An asparagine on a loop, next to a phenylalanine, stands out in an otherwise largely helical site on the target, an EthD domain-containing protein from Polyporaceae. The binder is a helical minibinder of 91 residues. Every structure and binding outcome here is computed, and none is measured.

Target sequence: MSAAATPTSKTAPDFRKDRVRVCGLMAKKQGVTDEEFSRHWREVHGPLFEGMEITKKNILLYEQHHYITAFDEGVAALGFDVVQYRGIAVFEAQSYEKIFEVFQSEEYKRIVLPDEANFIERSKTGFVAGDIVTFLKK

Starting binder: NEERDEEREYVLRIVELSQKQFEFIMEIYERIDPDELDDDDREFLVSNIEYFEDMRDFVLDEMRKLGFSEEEEEEVERFFNEMIEQLRKRL

That asparagine is the target's N118. At the start, binder helix 1 runs past it and across the target's V44, P47 and L48, while helix 2 reaches the target's R110, I111 and P114.

Q: What does F44N, in binder helix 2, do to the starting design?

A: Predicted affinity is higher, and this design becomes the running best. F44 rests against the target's A117 and N118, whereas N44 only grazes the target's K29. Binder Y10 also loses its hydrogen bond to the backbone of target L48. These losses do not explain the gain, though a small polar side chain may suit this loop better than a bulky ring.

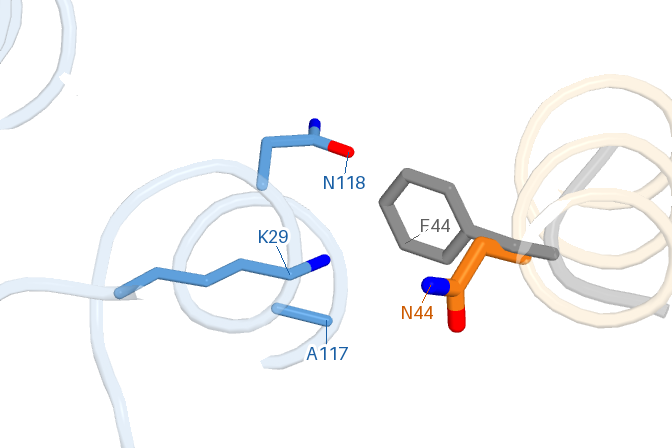
F44N with target K29, A117 and N118, showing the old side chain in gray, the new one in orange and target residues in blue. Each close-up shows one of several predicted models, with close polar atoms joined by dashes; the text counts only contacts that most of the models share.

Q: What about N48S, one turn along the same helix?

A: Predicted affinity is lower, so N48 stays. It hydrogen-bonds to target N118, which the shorter serine hardly reaches. Binder Y10 regains its backbone bond, but binder Y51 loses one to target I111. Asparagine's reach probably matters here.

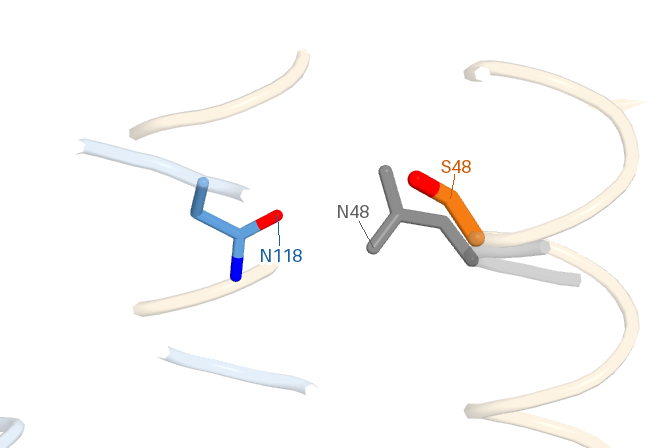
N48S beside target N118.

Q: How does R31K, in helix 1, compare?

A: Predicted affinity is about the same, and R31 is kept. Either side chain hydrogen-bonds to the backbone of target G31 and forms a salt bridge with target E36, so either positive group seems to serve.

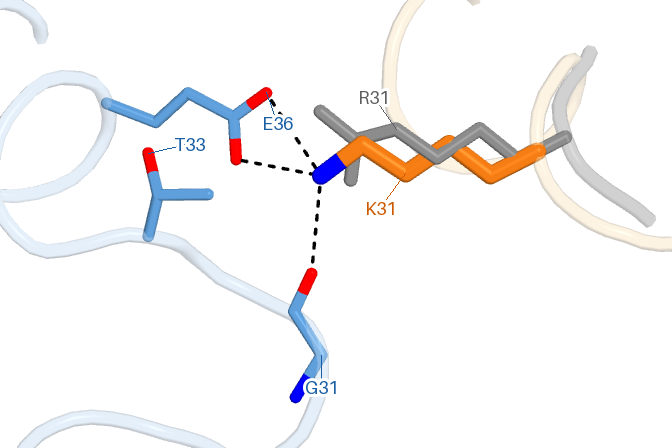
R31K with target G31, T33 and E36.

Q: And I32T, in the adjoining binder loop?

A: There is little change in predicted affinity, and the edit is dropped. Neither residue keeps steady contact with the target.

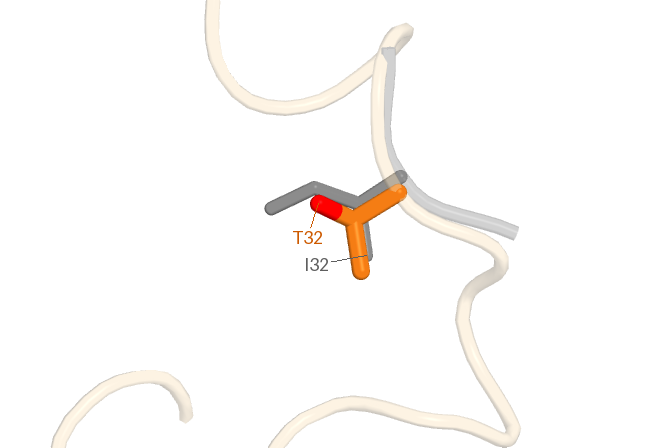
I32T, with no target residue near enough to draw.

Q: What happens with L17W in helix 1 and M55P in helix 2 together?

A: Predicted affinity is far lower, and neither is kept. In the running best, L17 lies against target P47 and L48, and M55 against target I111. The edited binder cannot be placed reliably, so its contacts are unknown. Tryptophan may crowd the patch and proline may disrupt the helix, but their effects cannot be separated.

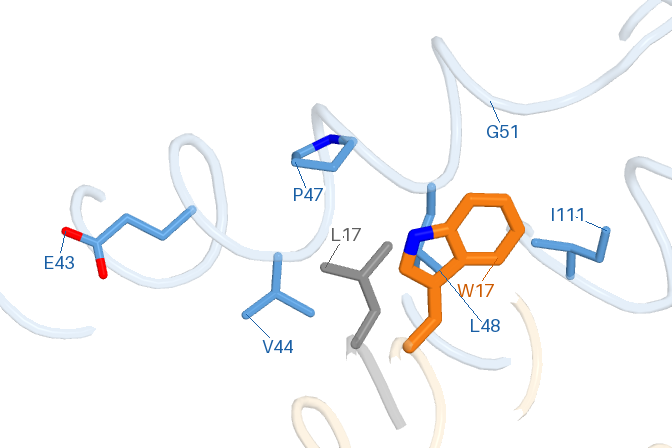
L17W with target residues including V44, P47 and L48.

Q: How do N48D and F58K, both in helix 2, fare?

A: The pair gives far lower predicted affinity and is discarded. D48 lacks the hydrogen bond that N48 makes to target N118, as serine did. K58 still touches target R110, as F58 does, but puts a positive charge beside another. Either change could contribute.

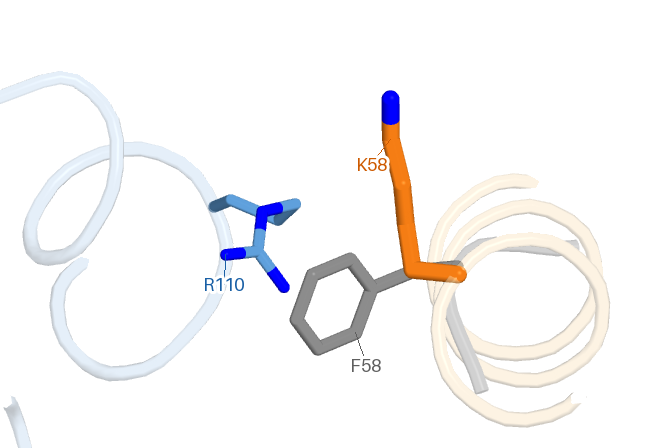
F58K beside target R110.

Q: What follows from Y10R with I28Q, in helix 1?

A: Predicted affinity holds roughly level, so the running best stands. Position 10 trades packing against target G51 for contact and a salt bridge with target E53, possibly an even exchange. Both residues at 28 merely brush target G31, V32 and E36.

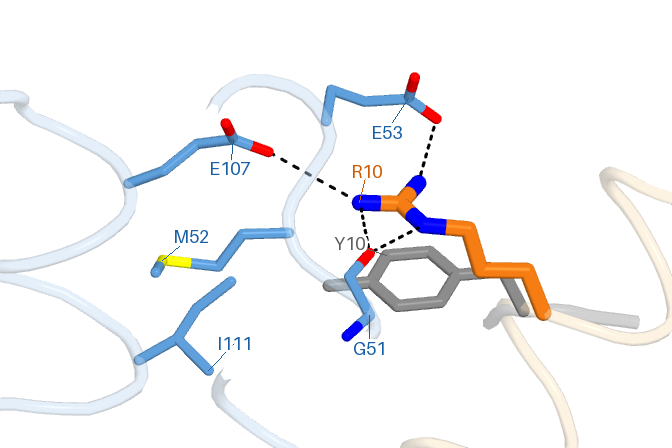
Y10R with target residues including G51, M52 and E53.

Q: Does Q19E, in helix 1, make a difference?

A: Predicted affinity is essentially unchanged, and Q19 remains. Neither the amide nor the acid has a lasting partner on the target.

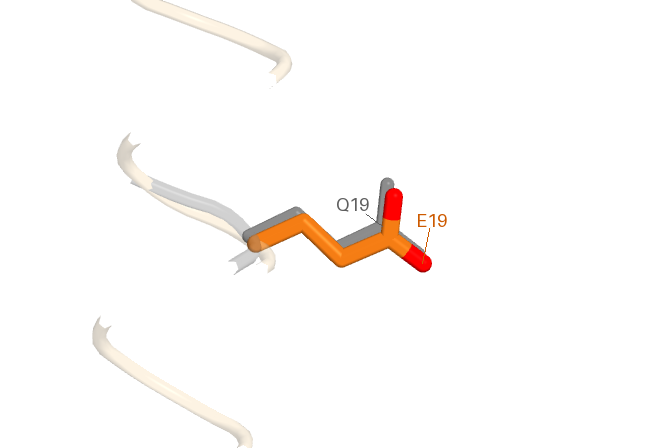
Q19E, with no target residue in drawing range.

Q: What of D40E, in helix 2?

A: This design has similar predicted affinity and is set aside. The acid grows by one carbon, but neither form steadily engages the target.

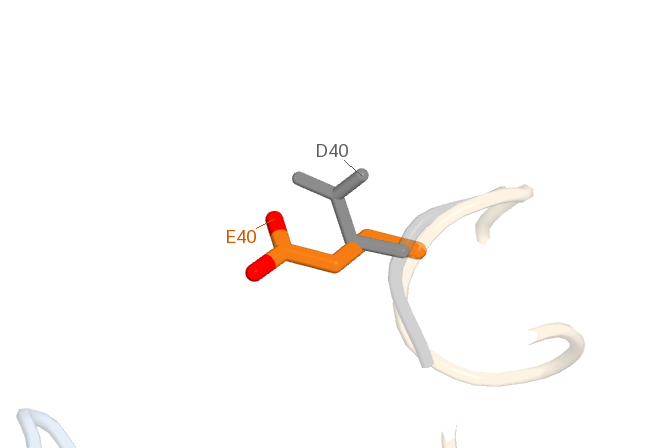
D40E, with no target residue close enough to show.

Q: Where does Q21I, in helix 1, leave the design?

A: Predicted affinity is higher, making this the running best. Q21 touches target V44 and L48 and hydrogen-bonds to target D115. I21 gives up that bond and packs against V44 and D115, while binder Y51 also gains contact with D115. A compact hydrophobic side chain beside V44 appears to be worth more than the polar bond, which must compete with water.

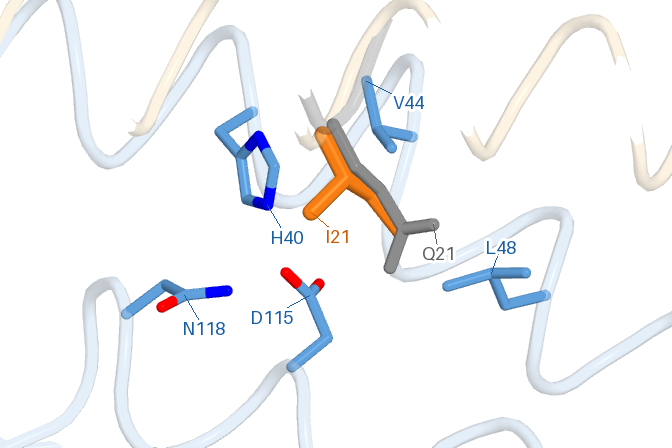
Q21I with target H40, V44, L48, D115 and N118.

Q: What comes of L17F in helix 1 with M55A in helix 2?

A: Predicted affinity is far lower, so both are rejected. F17 retains leucine's contacts with target P47 and L48 but loses V44, and A55 no longer reaches target I111. Binder I21 also leaves V44, binder Y10 leaves target G51, and binder Y51 loses its backbone bond to I111. New hydrogen bonds from binder N44 to target K29 and N118 evidently do not compensate. The interface seems to shift, though neither edit can be singled out.

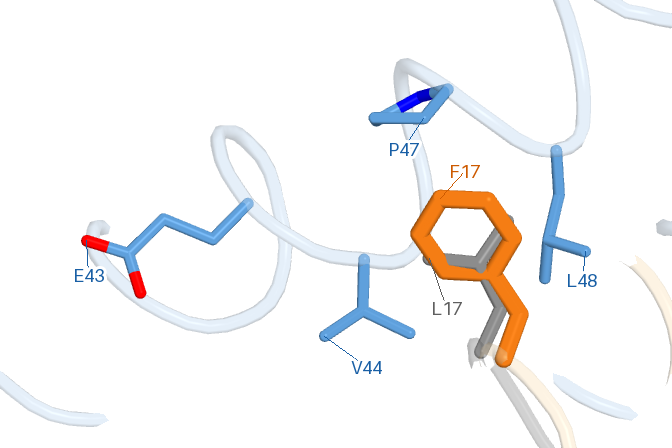
L17F with target E43, V44, P47 and L48.

Q: How about M55L with F58Y, in helix 2?

A: Together they give higher predicted affinity, and both join the running best. L55 only skims target R110 and I111, where M55 packed against I111. Y58 keeps the ring contact with R110 and adds I111. Binder Y10 recovers its bond to the backbone of target L48 and touches target M52, although binder E3 now nears the like-charged target E53. The tyrosine may take over methionine's packing, but the credit belongs to the pair.

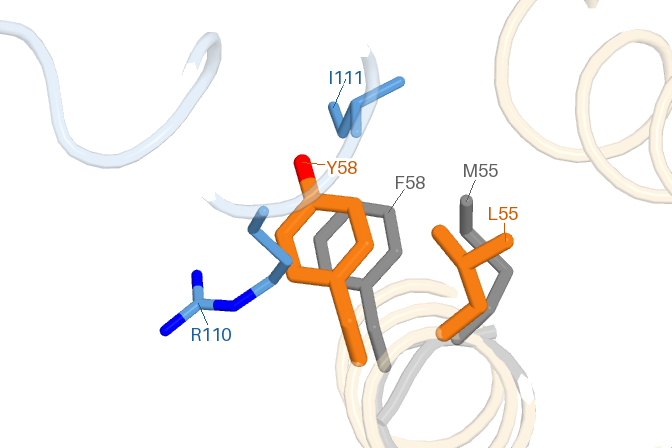
F58Y and M55L with target R110 and I111.

Q: What does R31K do in this running best?

A: Predicted affinity again scarcely moves, and arginine stays. Lysine preserves both the backbone bond to target G31 and the salt bridge with target E36.

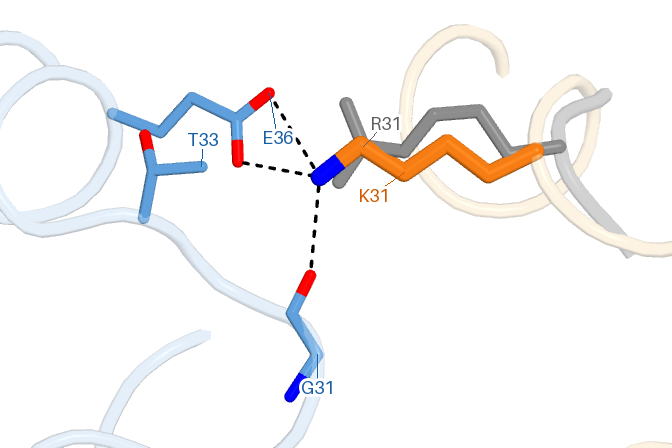
R31K near target G31, T33 and E36.

Q: And E7N in helix 1, combined with D38S in a loop?

A: Predicted affinity is comparable, and neither is carried forward. N7 removes a negative charge near target E53 with no evident benefit. Position 38 has no steady target contact either way.

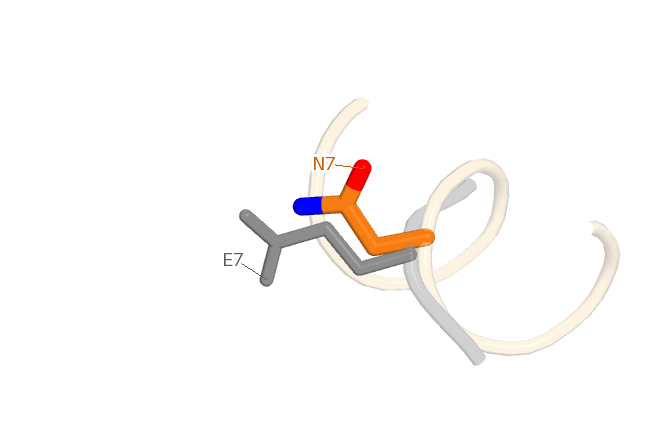
E7N, with no target residue near enough to appear.

Q: What is the effect of I14V, in helix 1?

A: It leaves predicted affinity about level, and I14 is retained. Isoleucine lightly touches target L48 and I111, and valine only L48, so the lost methyl group probably contributes little.

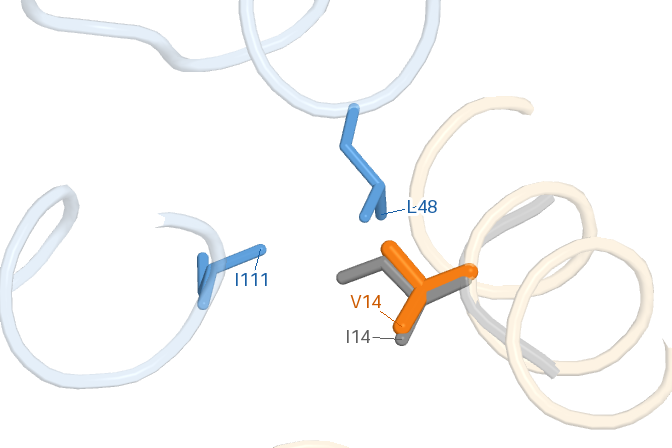
I14V with target L48 and I111.

Q: How does the design respond to I21Y, in helix 1?

A: Predicted affinity is far lower, and I21 stays. Tyrosine keeps the contacts with target V44 and D115, adds target H40 and N118, and hydrogen-bonds to N118. Binder K20 and E27 gain salt bridges with target E43 and R39 respectively, while binder Y51 loses D115. The contacts do not explain so large a fall. The ring may simply be too bulky for a space that suits isoleucine.

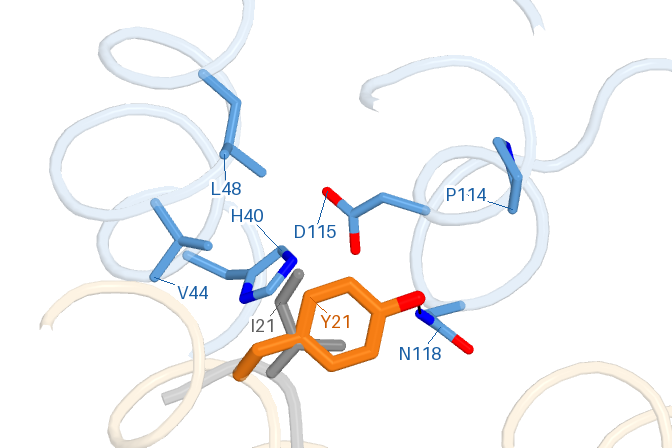
I21Y with target residues including H40, V44, D115 and N118.

Q: What does E7N do alone?

A: Predicted affinity shows no real change, so E7 remains. Asparagine just grazes target E53, and the repulsion it removes is presumably weak.

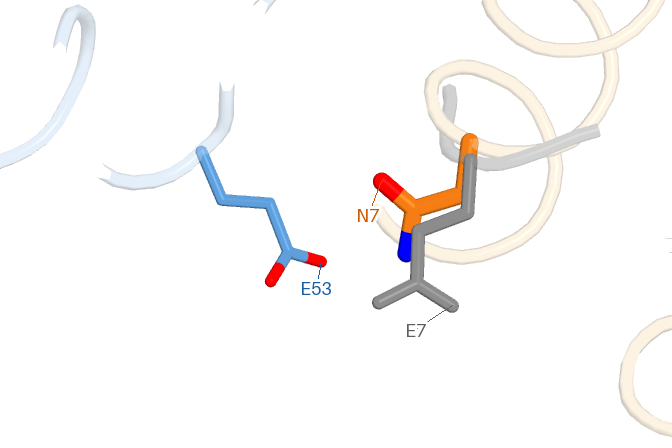
E7N beside target E53.

Q: What if R31K comes with E73I, in helix 3?

A: Predicted affinity is much the same, and the running best stands. K31 reproduces arginine's bonds to target G31 and E36, and neither residue at 73 holds contact with the target.

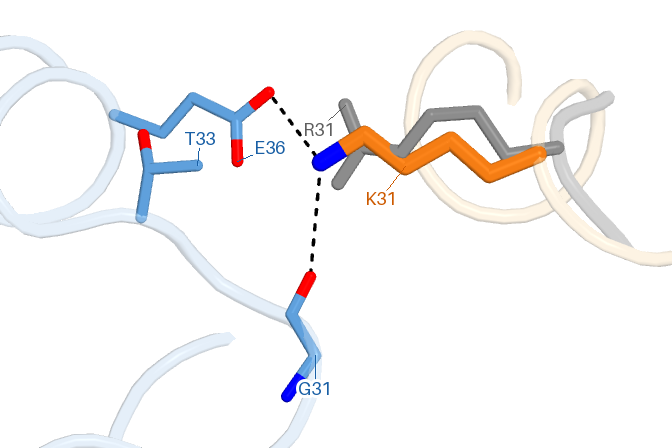
R31K alongside target G31, T33 and E36.

The best design overall carries F44N, Q21I, M55L and F58Y. Its predicted affinity is far higher than that of the start, and its interface is modelled with confidence.

Final binder: NEERDEEREYVLRIVELSQKIFEFIMEIYERIDPDELDDDDRENLVSNIEYFEDLRDYVLDEMRKLGFSEEEEEEVERFFNEMIEQLRKRL

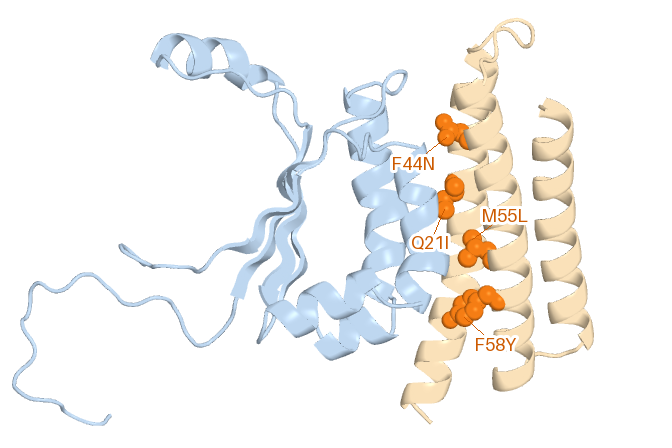
The whole final complex, with the target in pale blue, the binder in pale orange and side chains that differ from the start as orange spheres.

So what does this target want? The predictions favor compact hydrophobic side chains in the middle of binder helix 1, with L17 on target V44, P47 and L48, and I21 on target V44 and D115. Binder F24 and I25, never edited, continue that surface to target N118. Toward one end, binder Y10 bonds to the backbone of target L48, though a design with arginine there fares similarly. At the other, arginine or lysine at 31 pairs with target E36.

On helix 2, the predictions favor asparagine over phenylalanine at 44, and asparagine at 48 to bond with target N118. The unedited Y51 bonds to the backbone of target I111, and Y58, paired with L55, lays a ring against target R110 and I111. They disfavor tyrosine at 21 despite its added contacts, and serine at 48. Also disfavored, though tested only in pairs, are an aromatic at 17 with proline or alanine at 55, and aspartate at 48 with lysine at 58. Edits at positions without steady target contact leave predicted affinity about where it is.